Mutating a minibinder against D,D-heptose 1,7-bisphosphate phosphatase

Target, bacterial D,D-heptose 1,7-bisphosphate phosphatase: MPTCYLDRDGVINHNLPYVGTLDRFFWHSEIIEILKFLKRFDYRFILVTNQSGIGRGYYSLEQFYQINNVIKERFRLNDLSIEIRFCPHTPSCNCSCRKPKTGMIDNDLRTKEDIFIGDQPKDMICAFSEDVMHRWLINEENYKLSTRWAKNHRELLLEIKNWYQNDIKKTK

Starting binder, 64 residues: DISDFADEINYQIPQLSHASPQNLDEVRRLLAEIRTSSRRGASGSEIRALRKRLKRLIIKILEE

In silico complex, binder last:
Amino acid sequence: MPTCYLDRDGVINHNLPYVGTLDRFFWHSEIIEILKFLKRFDYRFILVTNQSGIGRGYYSLEQFYQINNVIKERFRLNDLSIEIRFCPHTPSCNCSCRKPKTGMIDNDLRTKEDIFIGDQPKDMICAFSEDVMHRWLINEENYKLSTRWAKNHRELLLEIKNWYQNDIKKTK
Amino acid sequence: DISDFADEINYQIPQLSHASPQNLDEVRRLLAEIRTSSRRGASGSEIRALRKRLKRLIIKILEE
């Protein structure tokens, strides 16, 4: 079963500094359509997020878990499920889990269909380091280690629909 | 498996055009060593160490 890894900030929700409370959490609604499309191909979904706001004391684990419950409920209502993994550390903690370090994903079994969707170079570096072969970047600018780049979620959705249609035709 | 890894690395090589000749030669040398070691049946840990060294070098070059 292939895995689709996702960043939270900039992928699930709009990228604002330290999104630790629901009043600062604004969906990128198109992510749900992207994941429903990928669900047709038996992807499991894992959220992989750096949350240094916890280690800095800007918001609590409980506040972070309240956001997680909202995410999980919206996924459930769309016949999706998601596992959430996070790094609460500041950079000075020198932990092994904060992206671009690989500690949140390095114990998973790898398939060549695995995907990592992120919005920053550190997501692409983390994915490349762990042999995630499909590294999808949502950003105004591309990054060298991406395998697919789109400026926004809608553009990504259109590209993956086209990619899967063409791949099916070529392999059939 | 090693074929998929090699294809990924070969895709990256054109993006390394700014690297020194020495670094480009080391990238190609490490890839060749991985292929040769795999054909000889080298241990998984030996091949994994070589793959990690190659990926770290590529990341270093890309961030220059």

The site includes the target's helical residues I125, F128 and S129, strand residue R135, and loop residues K112, D131, M133 and Y143 to T147. The binder meets it with helix 1 (including positions 4 to 15) and helix 3 (including 51 to 63). All structures and binding effects here come from computation, not measurement. Each mutant is built on, and compared with, the best design so far.

Binder D4 grazes target K112, and binder Q12 grazes target F128, R135, K144 and L145. Does D4H/Q12E make the association less stable?

Result: Yes, predicted stability falls. The mutant cannot be placed reliably, so contacts cannot explain why.

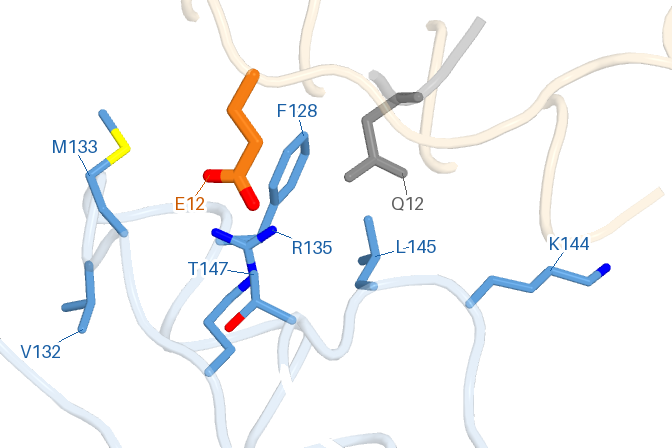
Q12E laid onto the earlier pose, with the old side chain gray, the new one orange, and target residues including F128, R135 and L145 blue. Each close-up shows one of several predicted models, with close polar atoms joined by dashes; a bond that most other predictions lack is treated as absent in the text.

Binder Q15 rests against target K144 and hydrogen-bonds to its backbone, while binder I58 lies against target F128. What does Q15I/I58Q do to binding?

Result: It impairs predicted binding and leaves the pose uncertain. Losing a hydrogen bond or putting a polar amide against the aromatic ring could each be responsible.

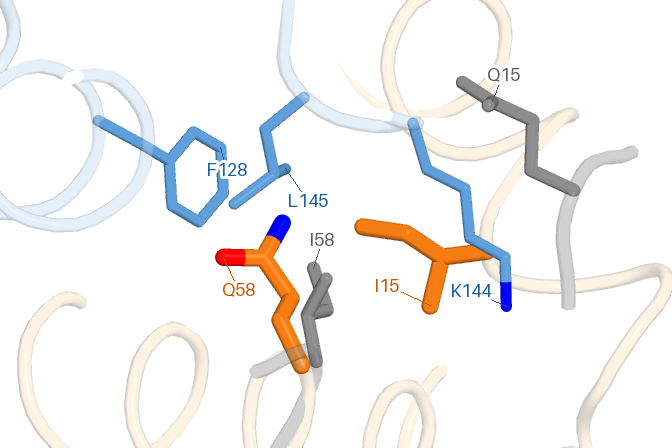
Q15I/I58Q laid onto the earlier pose, near target F128, K144 and L145.

Suppose Q12I alone replaces the binder's lightly engaged glutamine. Is binding predicted to drop?

Result: No, it stays about level, and the starting design is retained. I12 meets target F128, but binder E8 loses that contact and backbone hydrogen bonds rearrange, perhaps cancelling any gain.

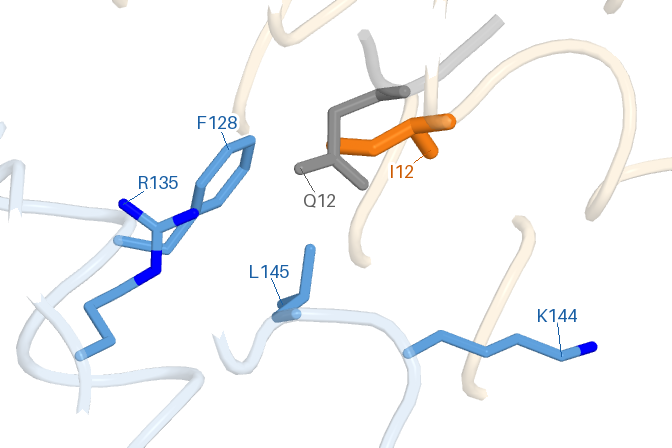
Q12I beside target F128, R135, K144 and L145.

Binder E8 touches target F128 and forms a salt bridge with R135, while binder Y11 has no steady partner. Does E8D/Y11R destabilize the complex?

Result: No, the modelled complex becomes more stable, and both mutations are kept. D8 holds the bridge and now touches target M133, while R11 still lacks a steady partner. Binder K55 moves its backbone hydrogen bond from target F128 to S129. The shorter acid may fit better, but neither mutation is tested alone.

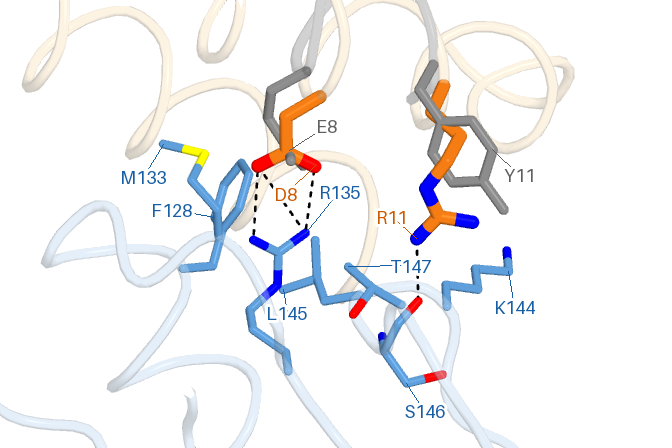
E8D/Y11R near target F128, M133, R135 and S146.

Binder R51 forms a salt bridge with target D131, and binder E63 brushes target I125. How does R51K/E63Q affect binding?

Result: It enhances predicted binding, and both mutations carry forward. The contacts are unchanged and do not explain the gain.

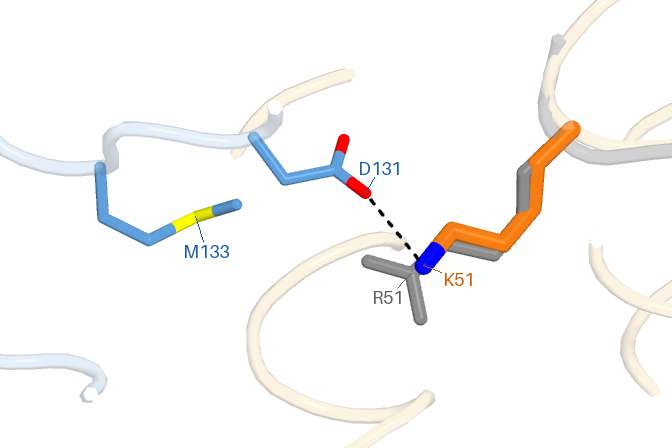
R51K beside target D131 and M133.

Binder K51 pairs with target D131, and binder L62 leans on target K144 and L145. With K51L/L62A, is binding predicted to drop?

Result: Yes, it is predicted to drop. L51 loses the salt bridge, while A62 keeps L145, loses K144 and makes a backbone hydrogen bond to target Y143. Lost charge and reduced packing may both contribute.

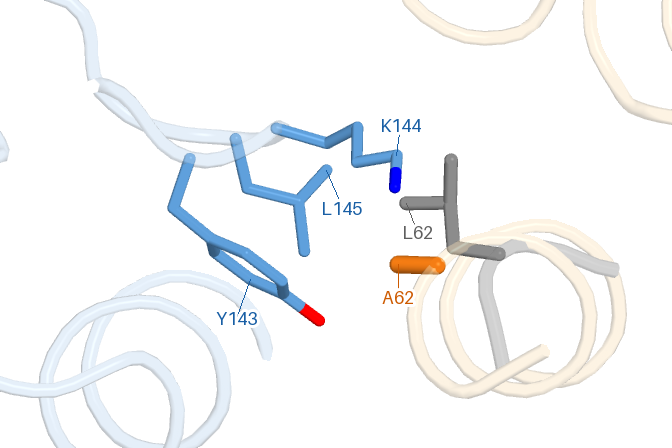
L62A beside target Y143, K144 and L145.

Binder K55 touches target F128 and S129, hydrogen-bonds to the S129 backbone and pairs with D131. Binder L62 still meets target K144 and L145. Does K55S/L62H make the association less stable?

Result: Yes, far less stable in the prediction, with no dependable pose. Serine lacks lysine's reach and charge, a plausible cause, though the more polar H62 may also hurt.

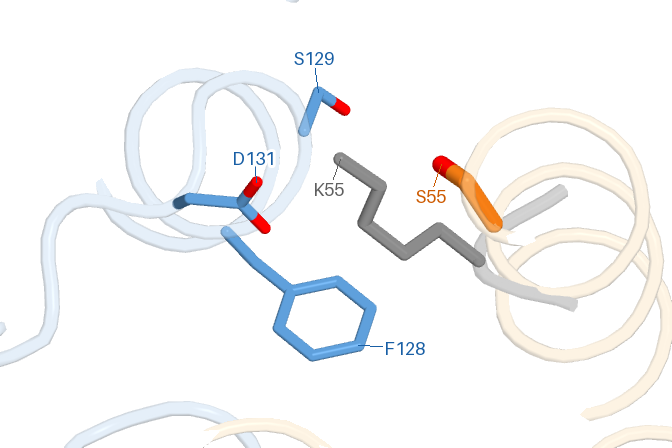
K55S laid onto the earlier pose, near target F128, S129 and D131.

What does K55H, replacing only that bridging lysine, do to binding?

Result: It impairs computed binding. H55 touches target F128 and D131 and hydrogen-bonds to the F128 backbone, but forms no salt bridge. Mostly neutral histidine probably cannot replace the charge.

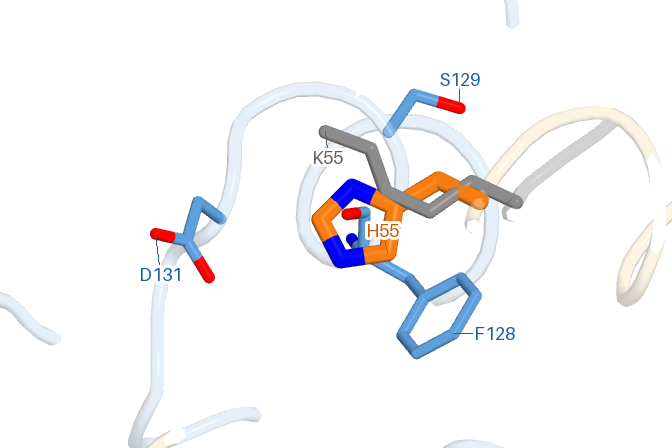
K55H beside target F128, S129 and D131.

Binder Q15 contacts target K144 and hydrogen-bonds to its backbone. If Q15R is introduced, is binding predicted to drop?

Result: No, it is predicted to stay about level, and Q15 is retained. R15 keeps those contacts and adds a hydrogen bond to the target's S146 backbone, which may merely replace one to water.

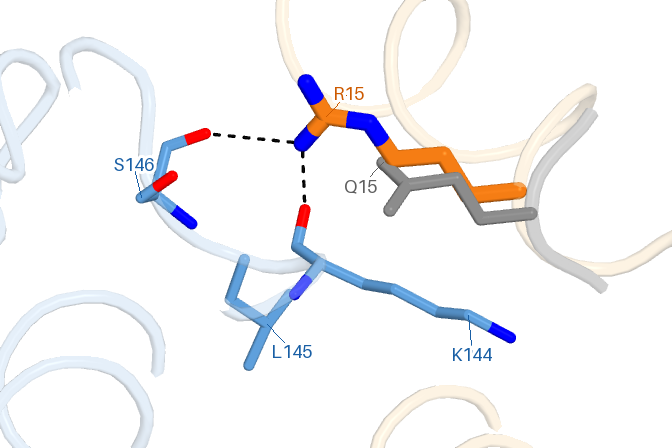
Q15R beside target K144, L145 and S146.

Binder I9 and I58 both press against target F128. Does I9E/I58D destabilize the complex?

Result: Yes, predicted stability falls sharply, and no reliable pose emerges. Burying acids against a nonpolar ring is probably costly, though the two effects cannot be separated.

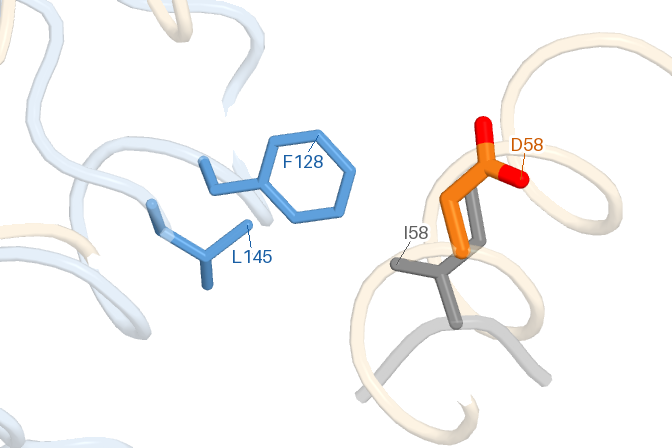
I58D laid onto the earlier pose, near target F128 and L145.

Binder L62 sits against target K144 and L145. How does L62I affect binding?

Result: It enhances predicted binding and joins the best design so far. I62 touches the same residues, so branching closer to the backbone may simply fit this loop better.

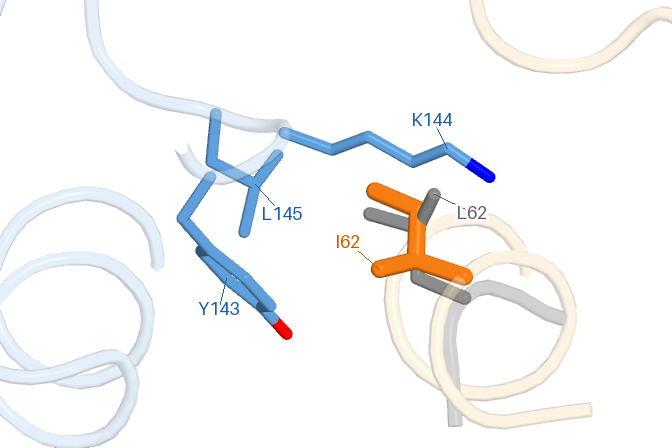
L62I beside target Y143, K144 and L145.

Binder I9 contacts target F128, and binder K51 pairs with target D131. With I9K/K51R, is binding predicted to drop?

Result: Yes, steeply. R51 keeps its bridge, but K9 leaves F128, the binder shifts, and its D8 loses target M133 and R135. Since earlier designs accommodate R51, the charge at position 9 is the likelier cause.

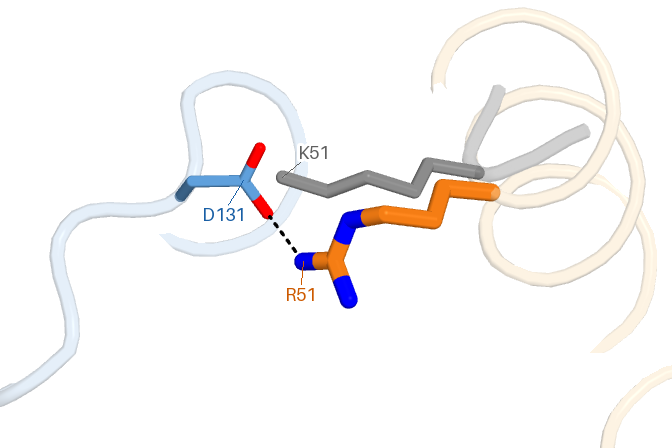
K51R beside target D131.

Binder I62 rests on target K144 and L145. Does I62Y make the association less stable?

Result: Yes, the modelled association is far less stable. Y62 has the same partners, so contacts alone do not explain it. The ring may be too bulky here.

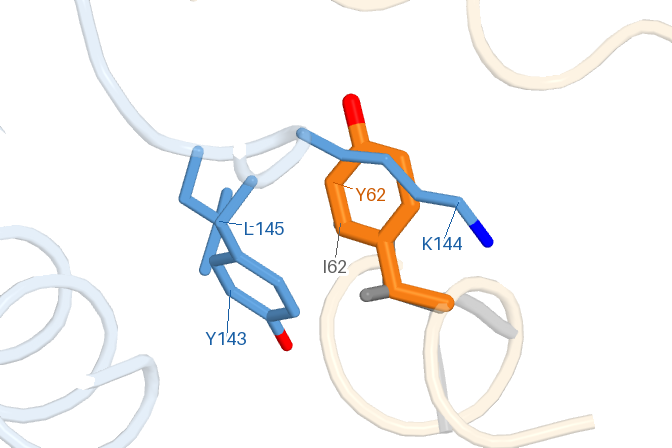
I62Y beside target Y143, K144 and L145.

Binder D8 touches target M133 and pairs with R135, while binder Q12 now lies against target L145. What does D8G/Q12S do to binding?

Result: It greatly impairs predicted binding. Both smaller residues only skim the target, and the salt bridges from binder positions 8 and 51 disappear. These losses probably matter, and glycine may also loosen the helix.

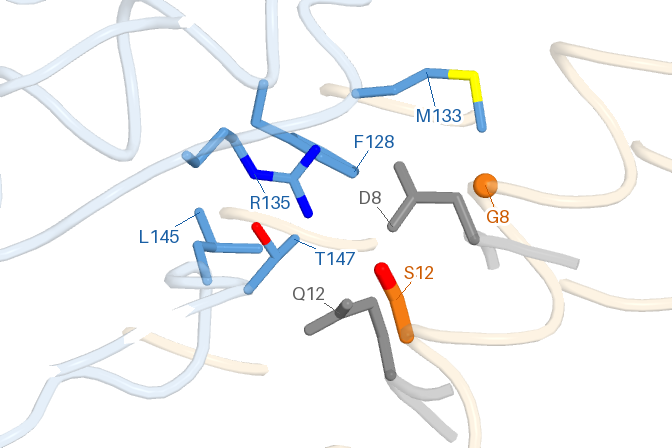
D8G/Q12S near target F128, M133, R135 and L145.

Binder Q12 still touches target L145. If Q12I is introduced into the present design, is binding predicted to drop?

Result: No, it is predicted to rise, and the mutation is kept. I12 contacts both target F128 and L145, plausibly extending the nonpolar patch, although binder R11 now approaches the like-charged target R135. The same mutation is neutral in the starting design, so its value appears to depend on the intervening changes.

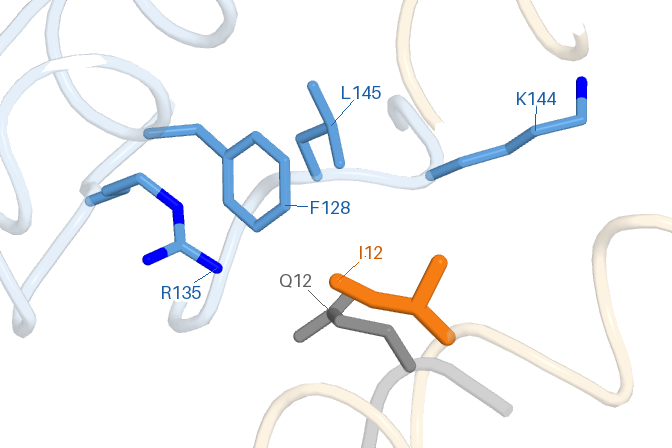
Q12I beside target F128, R135, K144 and L145.

Binder I62 now contacts target Y143, K144 and L145. Does I62V destabilize the complex?

Result: No, computed stability is about the same, and I62 stays. Valine keeps these contacts, consistent with the loop suiting a compact, beta-branched side chain.

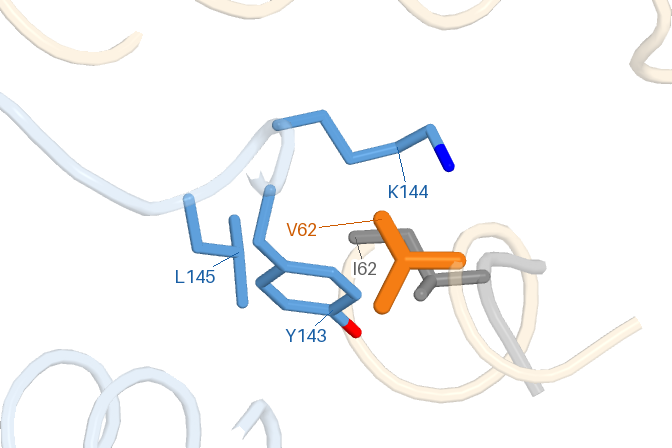
I62V beside target Y143, K144 and L145.

Binder I58 lies against target F128. How does I58L affect binding?

Result: It leaves predicted binding about unchanged, and I58 stays. L58 still meets F128. Binder I12 loses its packing while binder L16 reaches target K144, perhaps an even trade.

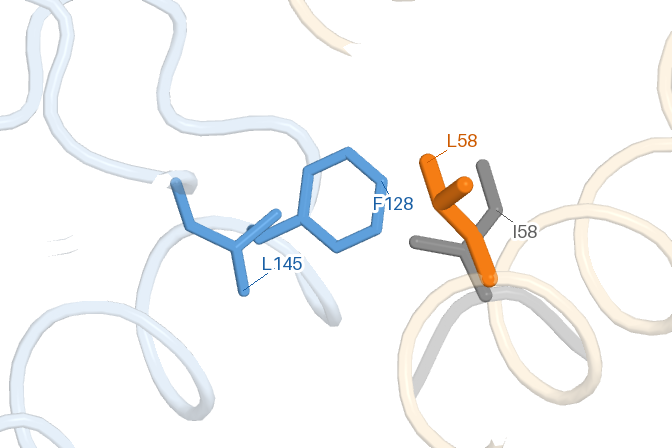
I58L beside target F128 and L145.

The best design overall carries E8D/Y11R/Q12I/R51K/L62I/E63Q, has a confidently modelled interface, and is predicted to bind far better than the start.

Its sequence: DISDFADDINRIIPQLSHASPQNLDEVRRLLAEIRTSSRRGASGSEIRALKKRLKRLIIKIIQE

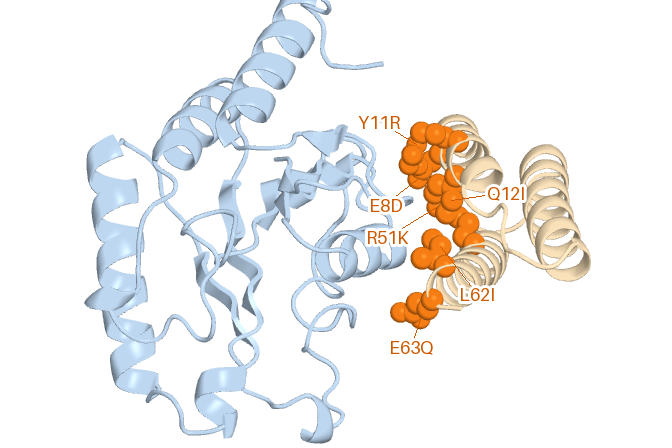
The final complex, with the target pale blue, the binder pale orange and side chains that differ from the start as orange spheres.

The predictions favor nonpolar side chains around target F128, supplied by binder I9, I12, I58 and I59, with leucine also tolerated at 58. Against the target's Y143 to L145 loop, they favor isoleucine or valine at binder position 62 and accept glutamine or arginine at 15. Around this patch they favor complementary charges: binder K51 and K55 for target D131, binder D8 for target R135, and binder D4 for target K112.

They disfavor tyrosine at binder position 62 and histidine at 55. Paired mutations suggest, less certainly, avoiding charge at 9, polar residues at 58, very small residues at 8 and 12, and loss of the positive charge at 51.